A nanobody against the N-terminal domain of an RsbRD-type protein from Chlorobiaceae

The target is the RsbT co-antagonist protein RsbRD N-terminal domain-containing protein from Chlorobiaceae, and the chain used here may be only one domain of it. The structures and binding effects described below are all computed; none has been measured.

Target sequence: MSTVEHLKAELLSIWMKRIESLENGESEQSYDTIAENLIKRITAEEPGFSSSEFYESNFEEYNPNMENNGH

The site is mostly helical. One helix presents Trp15, Arg18, Ile19, Leu22 and Glu23, an oily strip with acidic neighbors such as Glu20. Asp32, Ala35, Glu36, Ile39, Tyr55 and Phe59 lie on other helical stretches, and a short strand runs from Glu61 to Asn63.

The binder is a nanobody of 121 residues, numbered sequentially along the chain rather than by an antibody scheme.

Starting design: QVQLVESGGGLVQAGGSLRLSCAASGFTSRIIRMHWYRQAPGKEREWVAAISKRTGNTHYADSVKGRFTISRDNAKNTVYLQMNSLKPEDTAVYYCNVLALRSWNKTANYWGQGTQVTVSS

The predicted pose of the binder on its target:
Amino acid sequence: MSTVEHLKAELLSIWMKRIESLENGESEQSYDTIAENLIKRITAEEPGFSSSEFYESNFEEYNPNMENNGH
Amino acid sequence: QVQLVESGGGLVQAGGSLRLSCAASGFTSRIIRMHWYRQAPGKEREWVAAISKRTGNTHYADSVKGRFTISRDNAKNTVYLQMNSLKPEDTAVYYCNVLALRSWNKTANYWGQGTQVTVSS
């Protein structure tokens, strides 16, 4: 796994932990600093990196039908 | 446009039950948690219950544990509050609140306009 691919995998992990903290009503603030650092490091390797596009690509928008609810 | 519409409030005698609903619409961002809050006249708004959108895990204020049940129907984007063994001190305007994640680092709280619950002795 390349350096930038490793950093992106870490960022996804940190974002999931941040989401889980929000879901549980727990503090998410320590994850913000870690995520910001990872984004800076990814951008150093890939200057066109968009954290918003990367987030949206990996954390889908809410859709009432996406859960396959009785499915 | 994001909207939260509460319904199901009313007048009930102590010991009675009510079921509140909150229909959420217009969300384009990830909903994280849904809550019920309440505010009695002259008092600060207080948290009552929460449910995780994804996991369904529930949490309750001590004052309502064992009497109130929060639930959700993700297909309808609706959260419910079943209120049993109601007491006069439960009298309040009940508000639906949704915590949504607009980007990885930006959250927003959305509020309904509230539904009145009145418990008479």

In the starting model, the binder's Trp104, in CDR3, sits among the target's Trp15, Arg18, Asp32, Ala35, Glu36, Ile39 and Tyr55. Leu101 covers Ile19 and Leu22, and Thr107 also meets Leu22. In CDR1, Arg30 lies on Ile19, Ile32 on Leu22 and Glu23, and Arg33 on Glu23, with a hydrogen bond to the backbone of Leu22. Arg54, in CDR2, forms a salt bridge with Glu23, and the framework residue Asn77 hydrogen-bonds to Tyr62.

With lysine 53 to valine and leucine 101 to methionine, the overall complex is predicted to be much more loosely bound. Lys53 (CDR2) only grazes the target's Tyr62 beforehand, whereas Leu101 covers Ile19 and Leu22. The mutant's placement is too uncertain to read new contacts from, so the cause stays open. Neither mutation is kept.

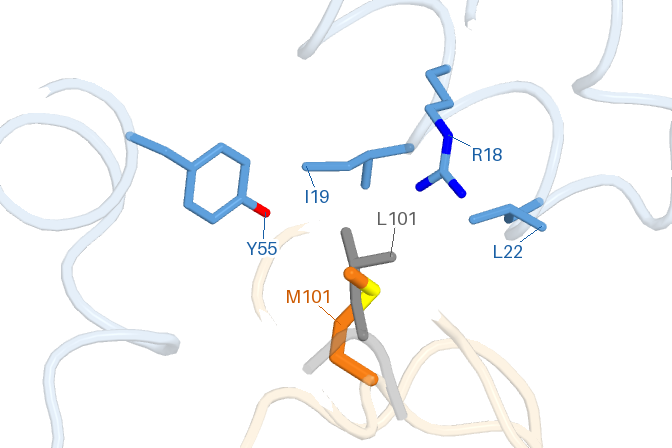
Leucine 101 to methionine near the target's Arg18, Ile19, Leu22 and Tyr55, with the old side chain in gray, the new one in orange and the target's residues in blue. The close-ups each come from a single predicted structure, whose polar contacts are dashed; the text follows the consensus of the predictions, so the two can differ.

Following threonine 28 to asparagine and serine 103 to alanine, the binder–target complex shows improved predicted binding. Residue 28 (CDR1) goes from no lasting contact to a light touch on the target's Tyr62. Residue 103 (CDR3) stays lightly against Tyr55. Such small changes hardly explain the gain, and the two mutations are not separated. Both carry forward in the best design so far.

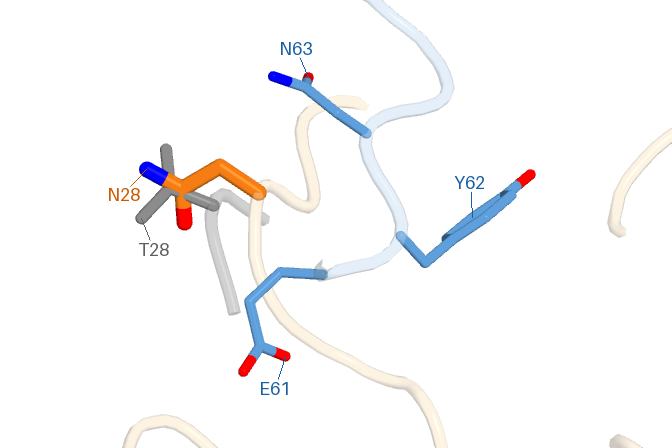
Threonine 28 to asparagine near the target's Glu61, Tyr62 and Asn63.

Once asparagine 28 returns to threonine and serine 29, lysine 53 and threonine 55 all become arginine, the binder is expected to grip the target far more loosely than the best design so far does. Asn28 and Ser29 had brushed Tyr62 and Thr55 had brushed Glu23, while Lys53 had no steady partner. The model cannot settle the mutant on the target. Three bulky, charged side chains added at once may be hard to accommodate, though no single one can be blamed. All four mutations are dropped.

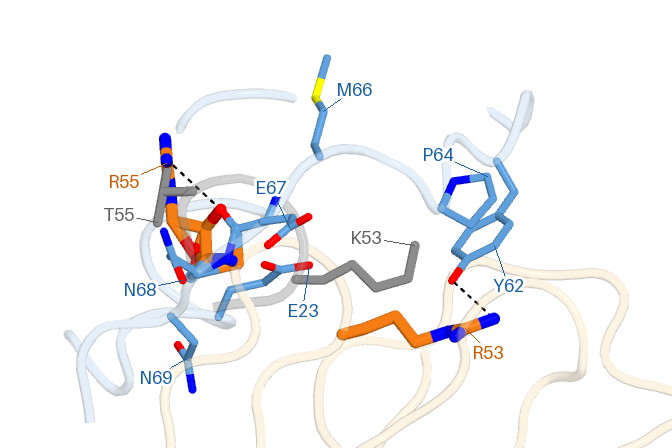
Lysine 53 to arginine and threonine 55 to arginine near the target's Glu23, Tyr62, Pro64, Met66, Glu67, Asn68 and Asn69.

Variant isoleucine 32 to glutamate, arginine 33 to tryptophan, serine 52 to alanine and alanine 103 to valine, scored against the target: a large predicted loss in affinity. Ile32 had covered Leu22 and Glu23, Arg33 had lain on Glu23, and residues 52 and 103 had made only slight contacts. No dependable placement remains. Glutamate at 32 would bring negative charge toward the target's own Glu23, a plausible part of the problem. The best design so far is unchanged.

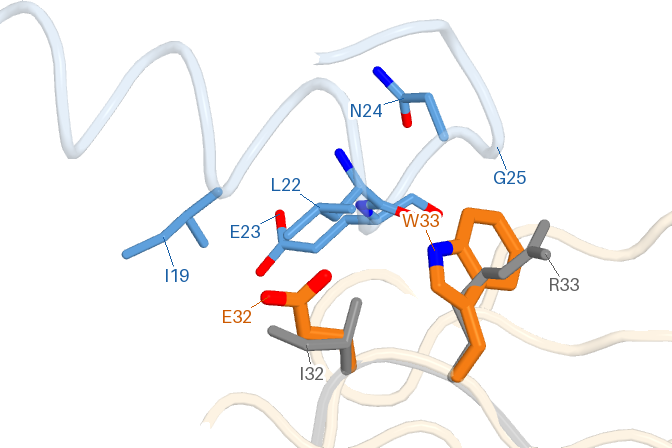
Isoleucine 32 to glutamate and arginine 33 to tryptophan, laid onto the earlier design's pose, near the target's Ile19, Leu22, Glu23, Asn24 and Gly25.

With serine 52 to threonine and leucine 101 to isoleucine, the overall complex is predicted to be more loosely bound. Thr52 (CDR2) now rests firmly on Glu23, and Ile101 keeps Leu22 but exchanges Ile19 for Tyr55. The binder shifts as a whole: Arg30 gains Phe59, while Trp104 loses its packing against Arg18. That last loss may outweigh the gains. Both mutations are set aside.

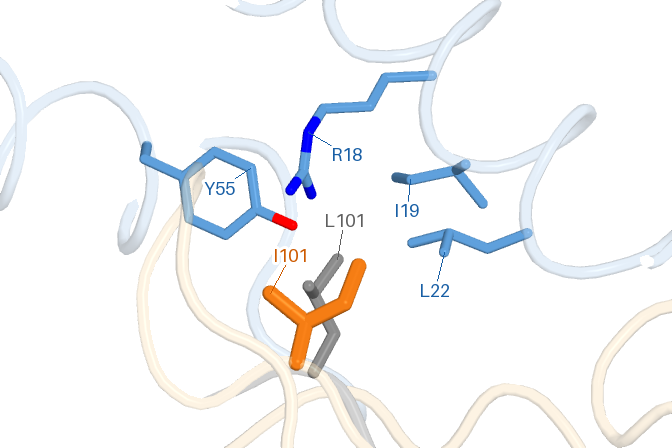
Leucine 101 to isoleucine near the target's Arg18, Ile19, Leu22 and Tyr55.

Following glycine 26 to tyrosine, asparagine 28 to arginine, arginine 30 to histidine and isoleucine 32 to leucine, the binder–target complex shows impaired predicted binding. Tyr26 only brushes Glu67, Arg28 forms a salt bridge with Glu60, and His30 still covers Ile19. Leu32 keeps Leu22 but loses Glu23, and in the shifted pose Leu101 loses Ile19. The new charge pair apparently does not offset the thinner contacts around the helix. None of the four is kept.

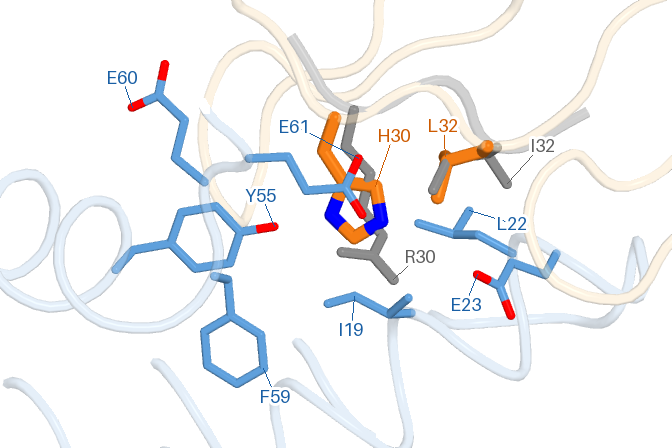
Arginine 30 to histidine and isoleucine 32 to leucine near the target's Ile19, Leu22, Glu23, Tyr55, Phe59, Glu60 and Glu61.

Once serine 29 becomes leucine and asparagine 105 becomes aspartate, the binder is expected to grip the target more loosely than the best design so far does. Leu29 gives up serine's light touch on Tyr62, and Asp105 (CDR3) still only skims Arg18. Asn28 meanwhile gains Met66. These contacts do not account for the loss. Ser29 and Asn105 stay.

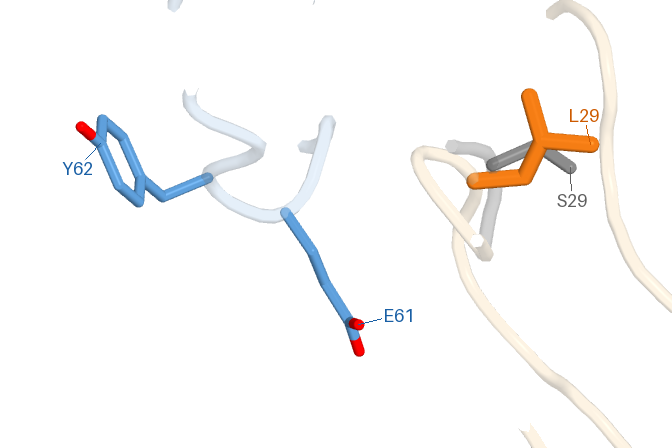
Serine 29 to leucine near the target's Glu61 and Tyr62.

Variant asparagine 28 to arginine, arginine 30 to leucine, arginine 33 to lysine and serine 52 to proline, scored against the target: a predicted gain in affinity. Leu30 covers both Ile19 and Phe59, where arginine had met only Ile19. Arg28 lightly touches Glu60, Lys33 stays on Glu23, and Pro52 has no steady contact. Ile32 gains Ile19 as Leu101 loses it. An uncharged, oily residue at 30 plausibly suits Ile19 and Phe59, but the gain belongs to the group. All four mutations join the best design so far.

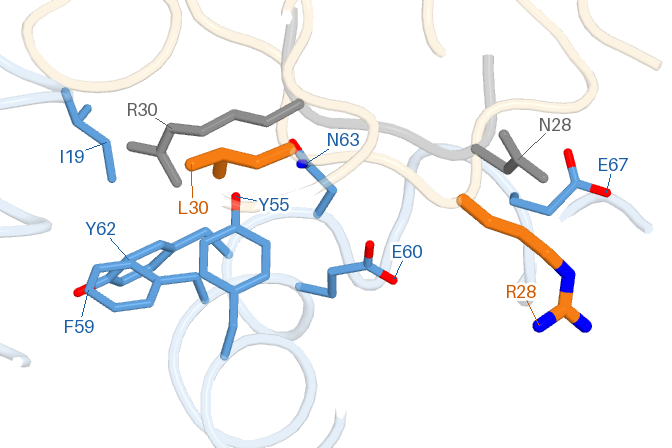
Arginine 30 to leucine and asparagine 28 to arginine near the target's Ile19, Tyr55, Phe59, Glu60, Tyr62, Asn63 and Glu67.

With isoleucine 32 to valine and alanine 103 to valine, the overall complex is predicted to be much more loosely bound. Val32 keeps Leu22 and Glu23 but no longer reaches Ile19, as might be expected of a smaller side chain. Val103 still just grazes Tyr55. Pro52 gains packing on Glu23, and the backbone of Arg54 gains a hydrogen bond to it. The size of the loss is not explained by these contacts. Ile32 and Ala103 remain.

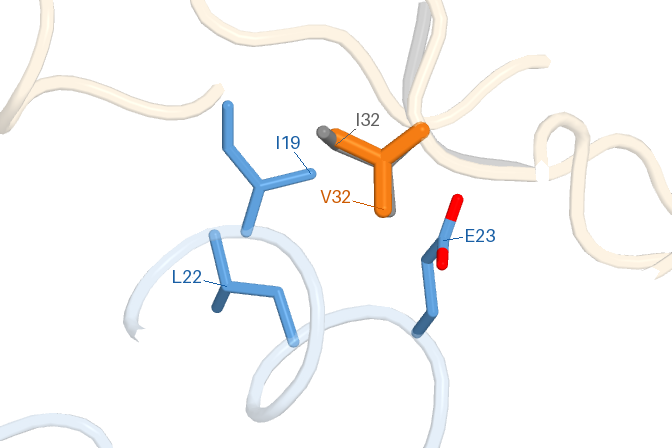
Isoleucine 32 to valine near the target's Ile19, Leu22 and Glu23.

Following arginine 54 to isoleucine and alanine 103 to glutamate, the binder–target complex shows severely impaired predicted binding. Arg54 had held salt bridges with both Glu20 and Glu23. Ile54 lies on Met16 and Glu23 instead, and the backbones of residues 53, 54 and 55 all hydrogen-bond to Glu23. Glu103 still only skims Tyr55. Losing a positive charge between two acids probably hurts, though the companion mutation may contribute. Arg54 and Ala103 are retained.

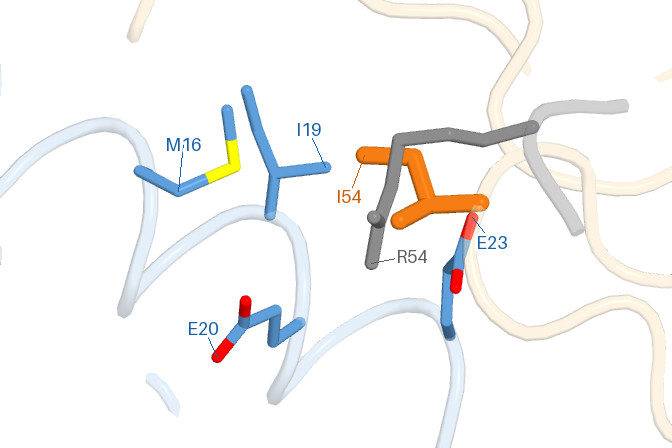
Arginine 54 to isoleucine near the target's Met16, Ile19, Glu20 and Glu23.

Once isoleucine 32 becomes valine and asparagine 105 becomes phenylalanine, the binder is expected to grip the target far more loosely than the best design so far does. Ile32 had spanned Ile19, Leu22 and Glu23, while Asn105 had barely reached Arg18. The model no longer places the binder reliably, so it cannot show which change matters more. Neither is adopted.

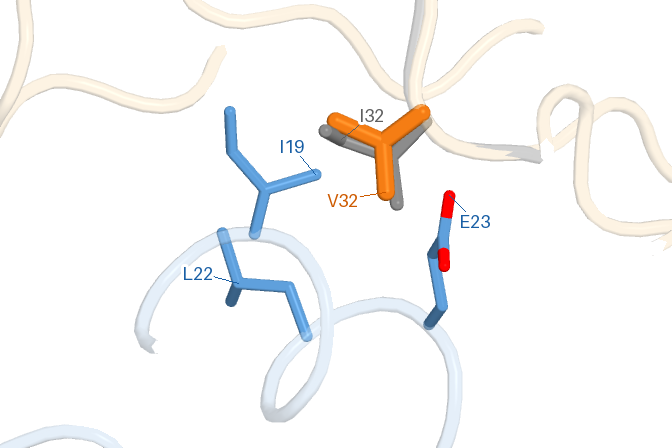
Isoleucine 32 to valine near the target's Ile19, Leu22 and Glu23, here in the mutant that also changes asparagine 105.

Variant serine 29 to arginine, leucine 30 to arginine, lysine 53 to arginine and alanine 103 to glycine, scored against the target: a large predicted loss in affinity. Leu30 had covered Ile19 and Phe59; Ser29 and Ala103 had made slight contacts with Glu60 and Tyr55, and Lys53 none that lasted. The docked arrangement becomes unreliable. Replacing oily Leu30 with a charged residue may contribute, but four changes are tangled together. All are discarded.

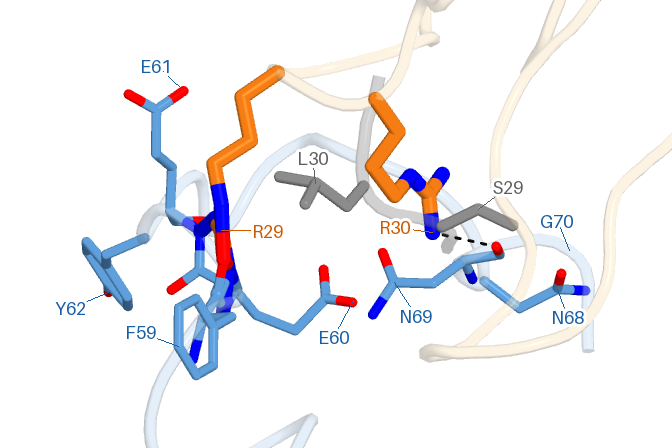
Leucine 30 to arginine and serine 29 to arginine near the target's Phe59, Glu60, Glu61, Tyr62, Asn68, Asn69 and Gly70.

With glycine 26 to serine and serine 29 to glycine, the overall complex is predicted to be more tightly bound. Ser26, where glycine had no steady contact, hydrogen-bonds to Tyr62 and to the backbone of Asn65, and packs against Tyr62 and Pro64. Gly29 forms backbone hydrogen bonds with Glu61 and Asn63. Phe27 joins in through its own backbone and packs on Asn63, while Arg28 settles on Glu60. These added polar contacts along the strand plausibly underlie the gain, shared between the two mutations. Both enter the best design so far.

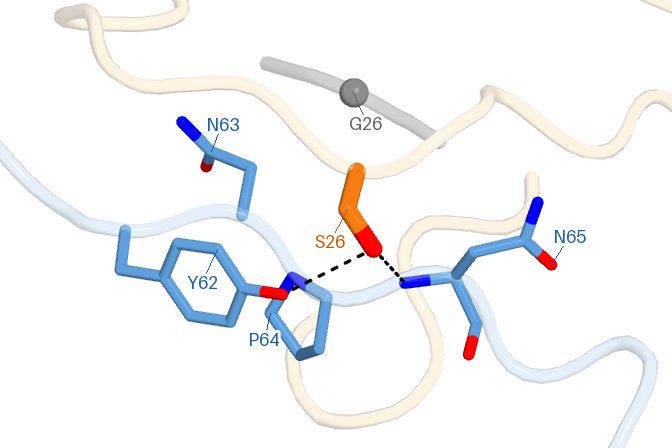
Glycine 26 to serine, with the old binder laid onto the new pose, near the target's Tyr62, Asn63, Pro64 and Asn65.

Following arginine 28 to glycine and leucine 101 to aspartate, the binder–target complex shows severely impaired predicted binding. Gly28 loses Glu60 and Tyr62. Asp101 gives up Leu22 for a salt bridge with Arg18 and a hydrogen bond to Tyr55, and Thr107 also hydrogen-bonds to Arg18. The pose shifts, costing Ser26 its packing and Phe27 its backbone pairing with Asn63. The new polar contacts seemingly do not repay those losses. Arg28 and Leu101 stay.

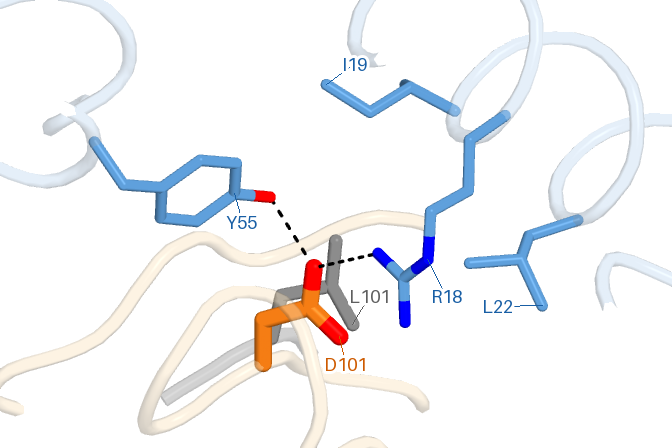
Leucine 101 to aspartate near the target's Arg18, Ile19, Leu22 and Tyr55.

Once leucine 30 and lysine 33 both become arginine, the binder is expected to grip the target far more loosely than the best design so far does. Locally, little seems lost: Arg30 meets Ile19 and Glu61, and Arg33 keeps Glu23 and adds a hydrogen bond to the backbone of Leu22. Elsewhere, Ser26 loses its packing on Tyr62 and Pro64, and Phe27 its backbone pairing with Asn63. The damage may lie there. Both mutations are rejected.

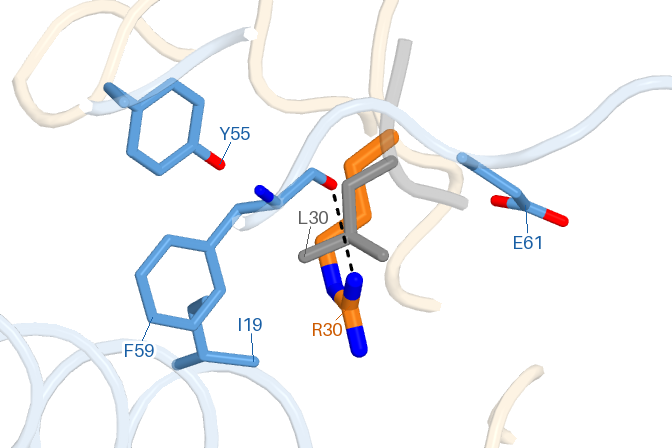
Leucine 30 to arginine near the target's Ile19, Tyr55, Phe59 and Glu61.

Variant arginine 28 to threonine and alanine 103 to serine, scored against the target: a large predicted loss in affinity. Thr28 reaches neither Glu60 nor Tyr62, while Ser103 touches Tyr55 as lightly as alanine did. The Ser26 packing and the Phe27 backbone pairing vanish again. A small, uncharged side chain cannot replace arginine's attraction to Glu60, which may be part of the cause. The best design so far stands.

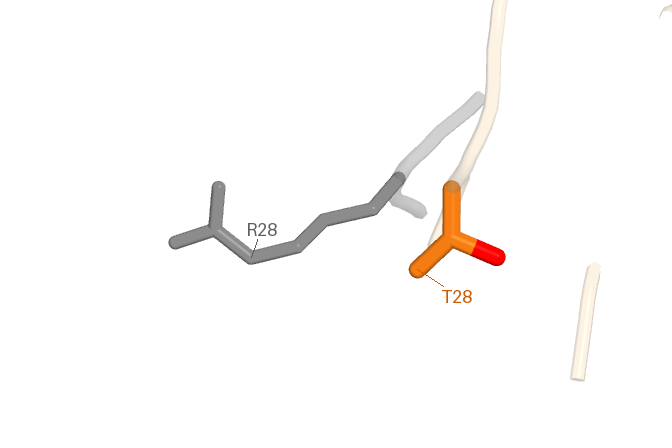
Arginine 28 to threonine, with the old binder laid onto the new pose and no target residue close enough to be drawn.

With leucine 30 to phenylalanine and arginine 54 to lysine, the overall complex is predicted to be more loosely bound. Phe30 keeps Ile19 and adds Phe59. Lys54 keeps a salt bridge with Glu20 but loses the one with Glu23, meeting that residue through a backbone hydrogen bond instead. The Ser26 and Phe27 contacts with the strand weaken as before. Positive charge alone apparently does not make lysine equal to arginine here. Neither mutation is carried forward.

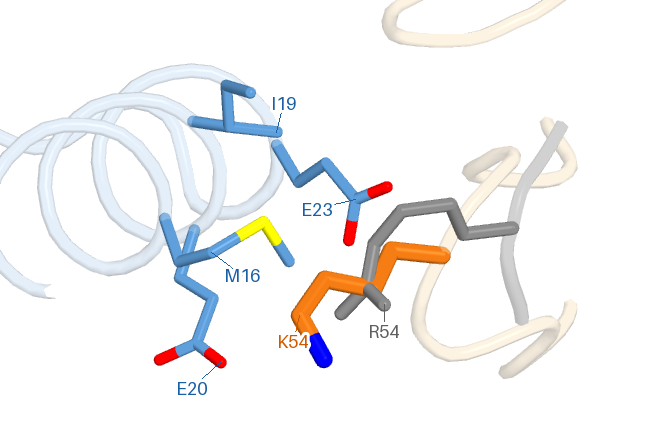
Arginine 54 to lysine near the target's Met16, Ile19, Glu20 and Glu23.

Following arginine 54 to histidine and leucine 101 to tryptophan, the binder–target complex shows severely impaired predicted binding. Arg54 had paired with Glu20 and Glu23, and Leu101 had covered Leu22. No trustworthy arrangement emerges for the mutant. Histidine's weaker positive charge and tryptophan's bulk are both plausible causes, and nothing separates them. Arg54 and Leu101 remain.

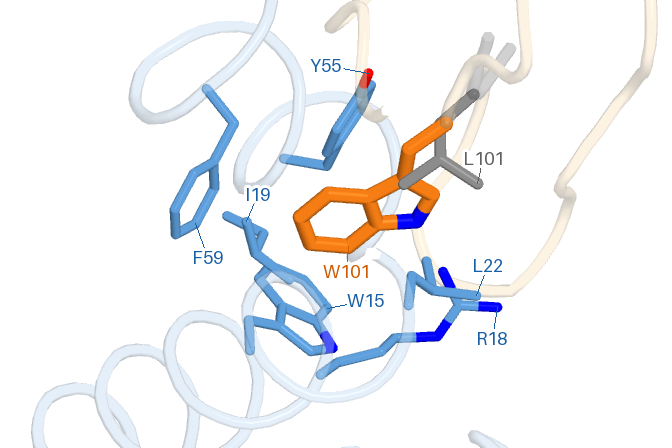
Leucine 101 to tryptophan near the target's Trp15, Arg18, Ile19, Leu22, Tyr55 and Phe59.

Once phenylalanine 27 becomes methionine and leucine 30 becomes phenylalanine, the binder is expected to grip the target more loosely than the best design so far does. Met27 packs on Tyr62 but loses Phe27's backbone hydrogen bonds and packing at Asn63. Phe30 again covers Ile19 and Phe59, and Leu101 gains Ile19. Ser26 loses its packing on Tyr62 and Pro64, and Arg28 its contact with Glu60. The weakened strand contacts probably outweigh the added oily ones. Neither mutation is retained.

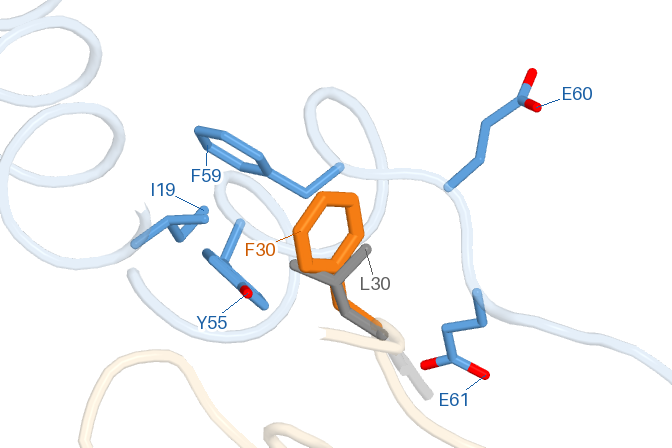
Leucine 30 to phenylalanine near the target's Ile19, Tyr55, Phe59, Glu60 and Glu61.

The overall best is therefore the design carrying serine 26, arginine 28, glycine 29, leucine 30, lysine 33, proline 52 and alanine 103. It is predicted to bind far better than the starting design, with moderate confidence in its modelled interface.

Final design: QVQLVESGGGLVQAGGSLRLSCAASSFRGLIIKMHWYRQAPGKEREWVAAIPKRTGNTHYADSVKGRFTISRDNAKNTVYLQMNSLKPEDTAVYYCNVLALRAWNKTANYWGQGTQVTVSS

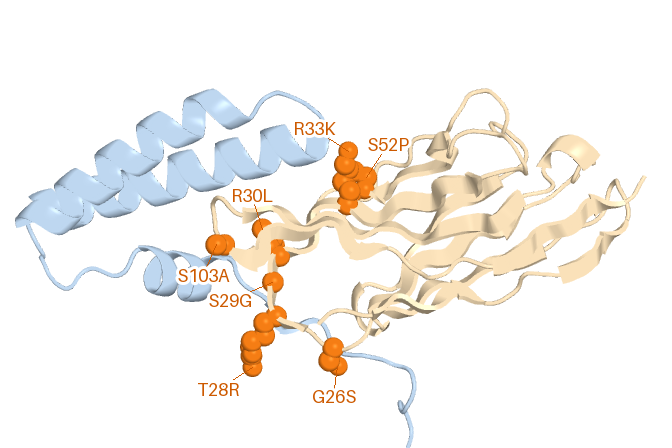
The whole final complex, with the target in pale blue, the binder in pale orange and the side chains that differ from the start as orange spheres.

Taken together, the predictions favor a binder that combines an oily center with positive charge and a close fit along the strand. At the center, Trp104 fills its pocket throughout the reliable models, although it was never mutated. Ile32 spans Ile19, Leu22 and Glu23; valine, leucine and glutamate all appear in weaker mutants, so isoleucine is the safest choice. Leu101 likewise outlasts methionine, isoleucine, aspartate and tryptophan. At 30, leucine is favored, with arginine, histidine and phenylalanine all in weaker company, even though phenylalanine adds a contact.

Around that center, the acids call for positive charge. Arg54 between Glu20 and Glu23 is the clearest case, since isoleucine, lysine and histidine all accompany losses. Arg28 beside Glu60 and Tyr62 is also worth keeping, and Lys33 suits Glu23. Lys53 is modelled in a salt bridge with Glu61 in the final design, and mutants that replace it fare much worse, always alongside other changes.

Along Glu61 to Asn65, the predictions favor a small polar serine at 26, Phe27 with its backbone contacts, and glycine at 29, where arginine and leucine appear only in weaker mutants. Ala103 is best left alone: every later mutant that changes it falls far behind, though its contact with Tyr55 is too slight to say why.

What to avoid is negative charge near Glu23, extra arginines crowded into CDR1 and CDR2, and any local gain that costs the strand its contacts. Most mutations were tested in groups, so these preferences are better treated as starting points for single changes than as settled rules.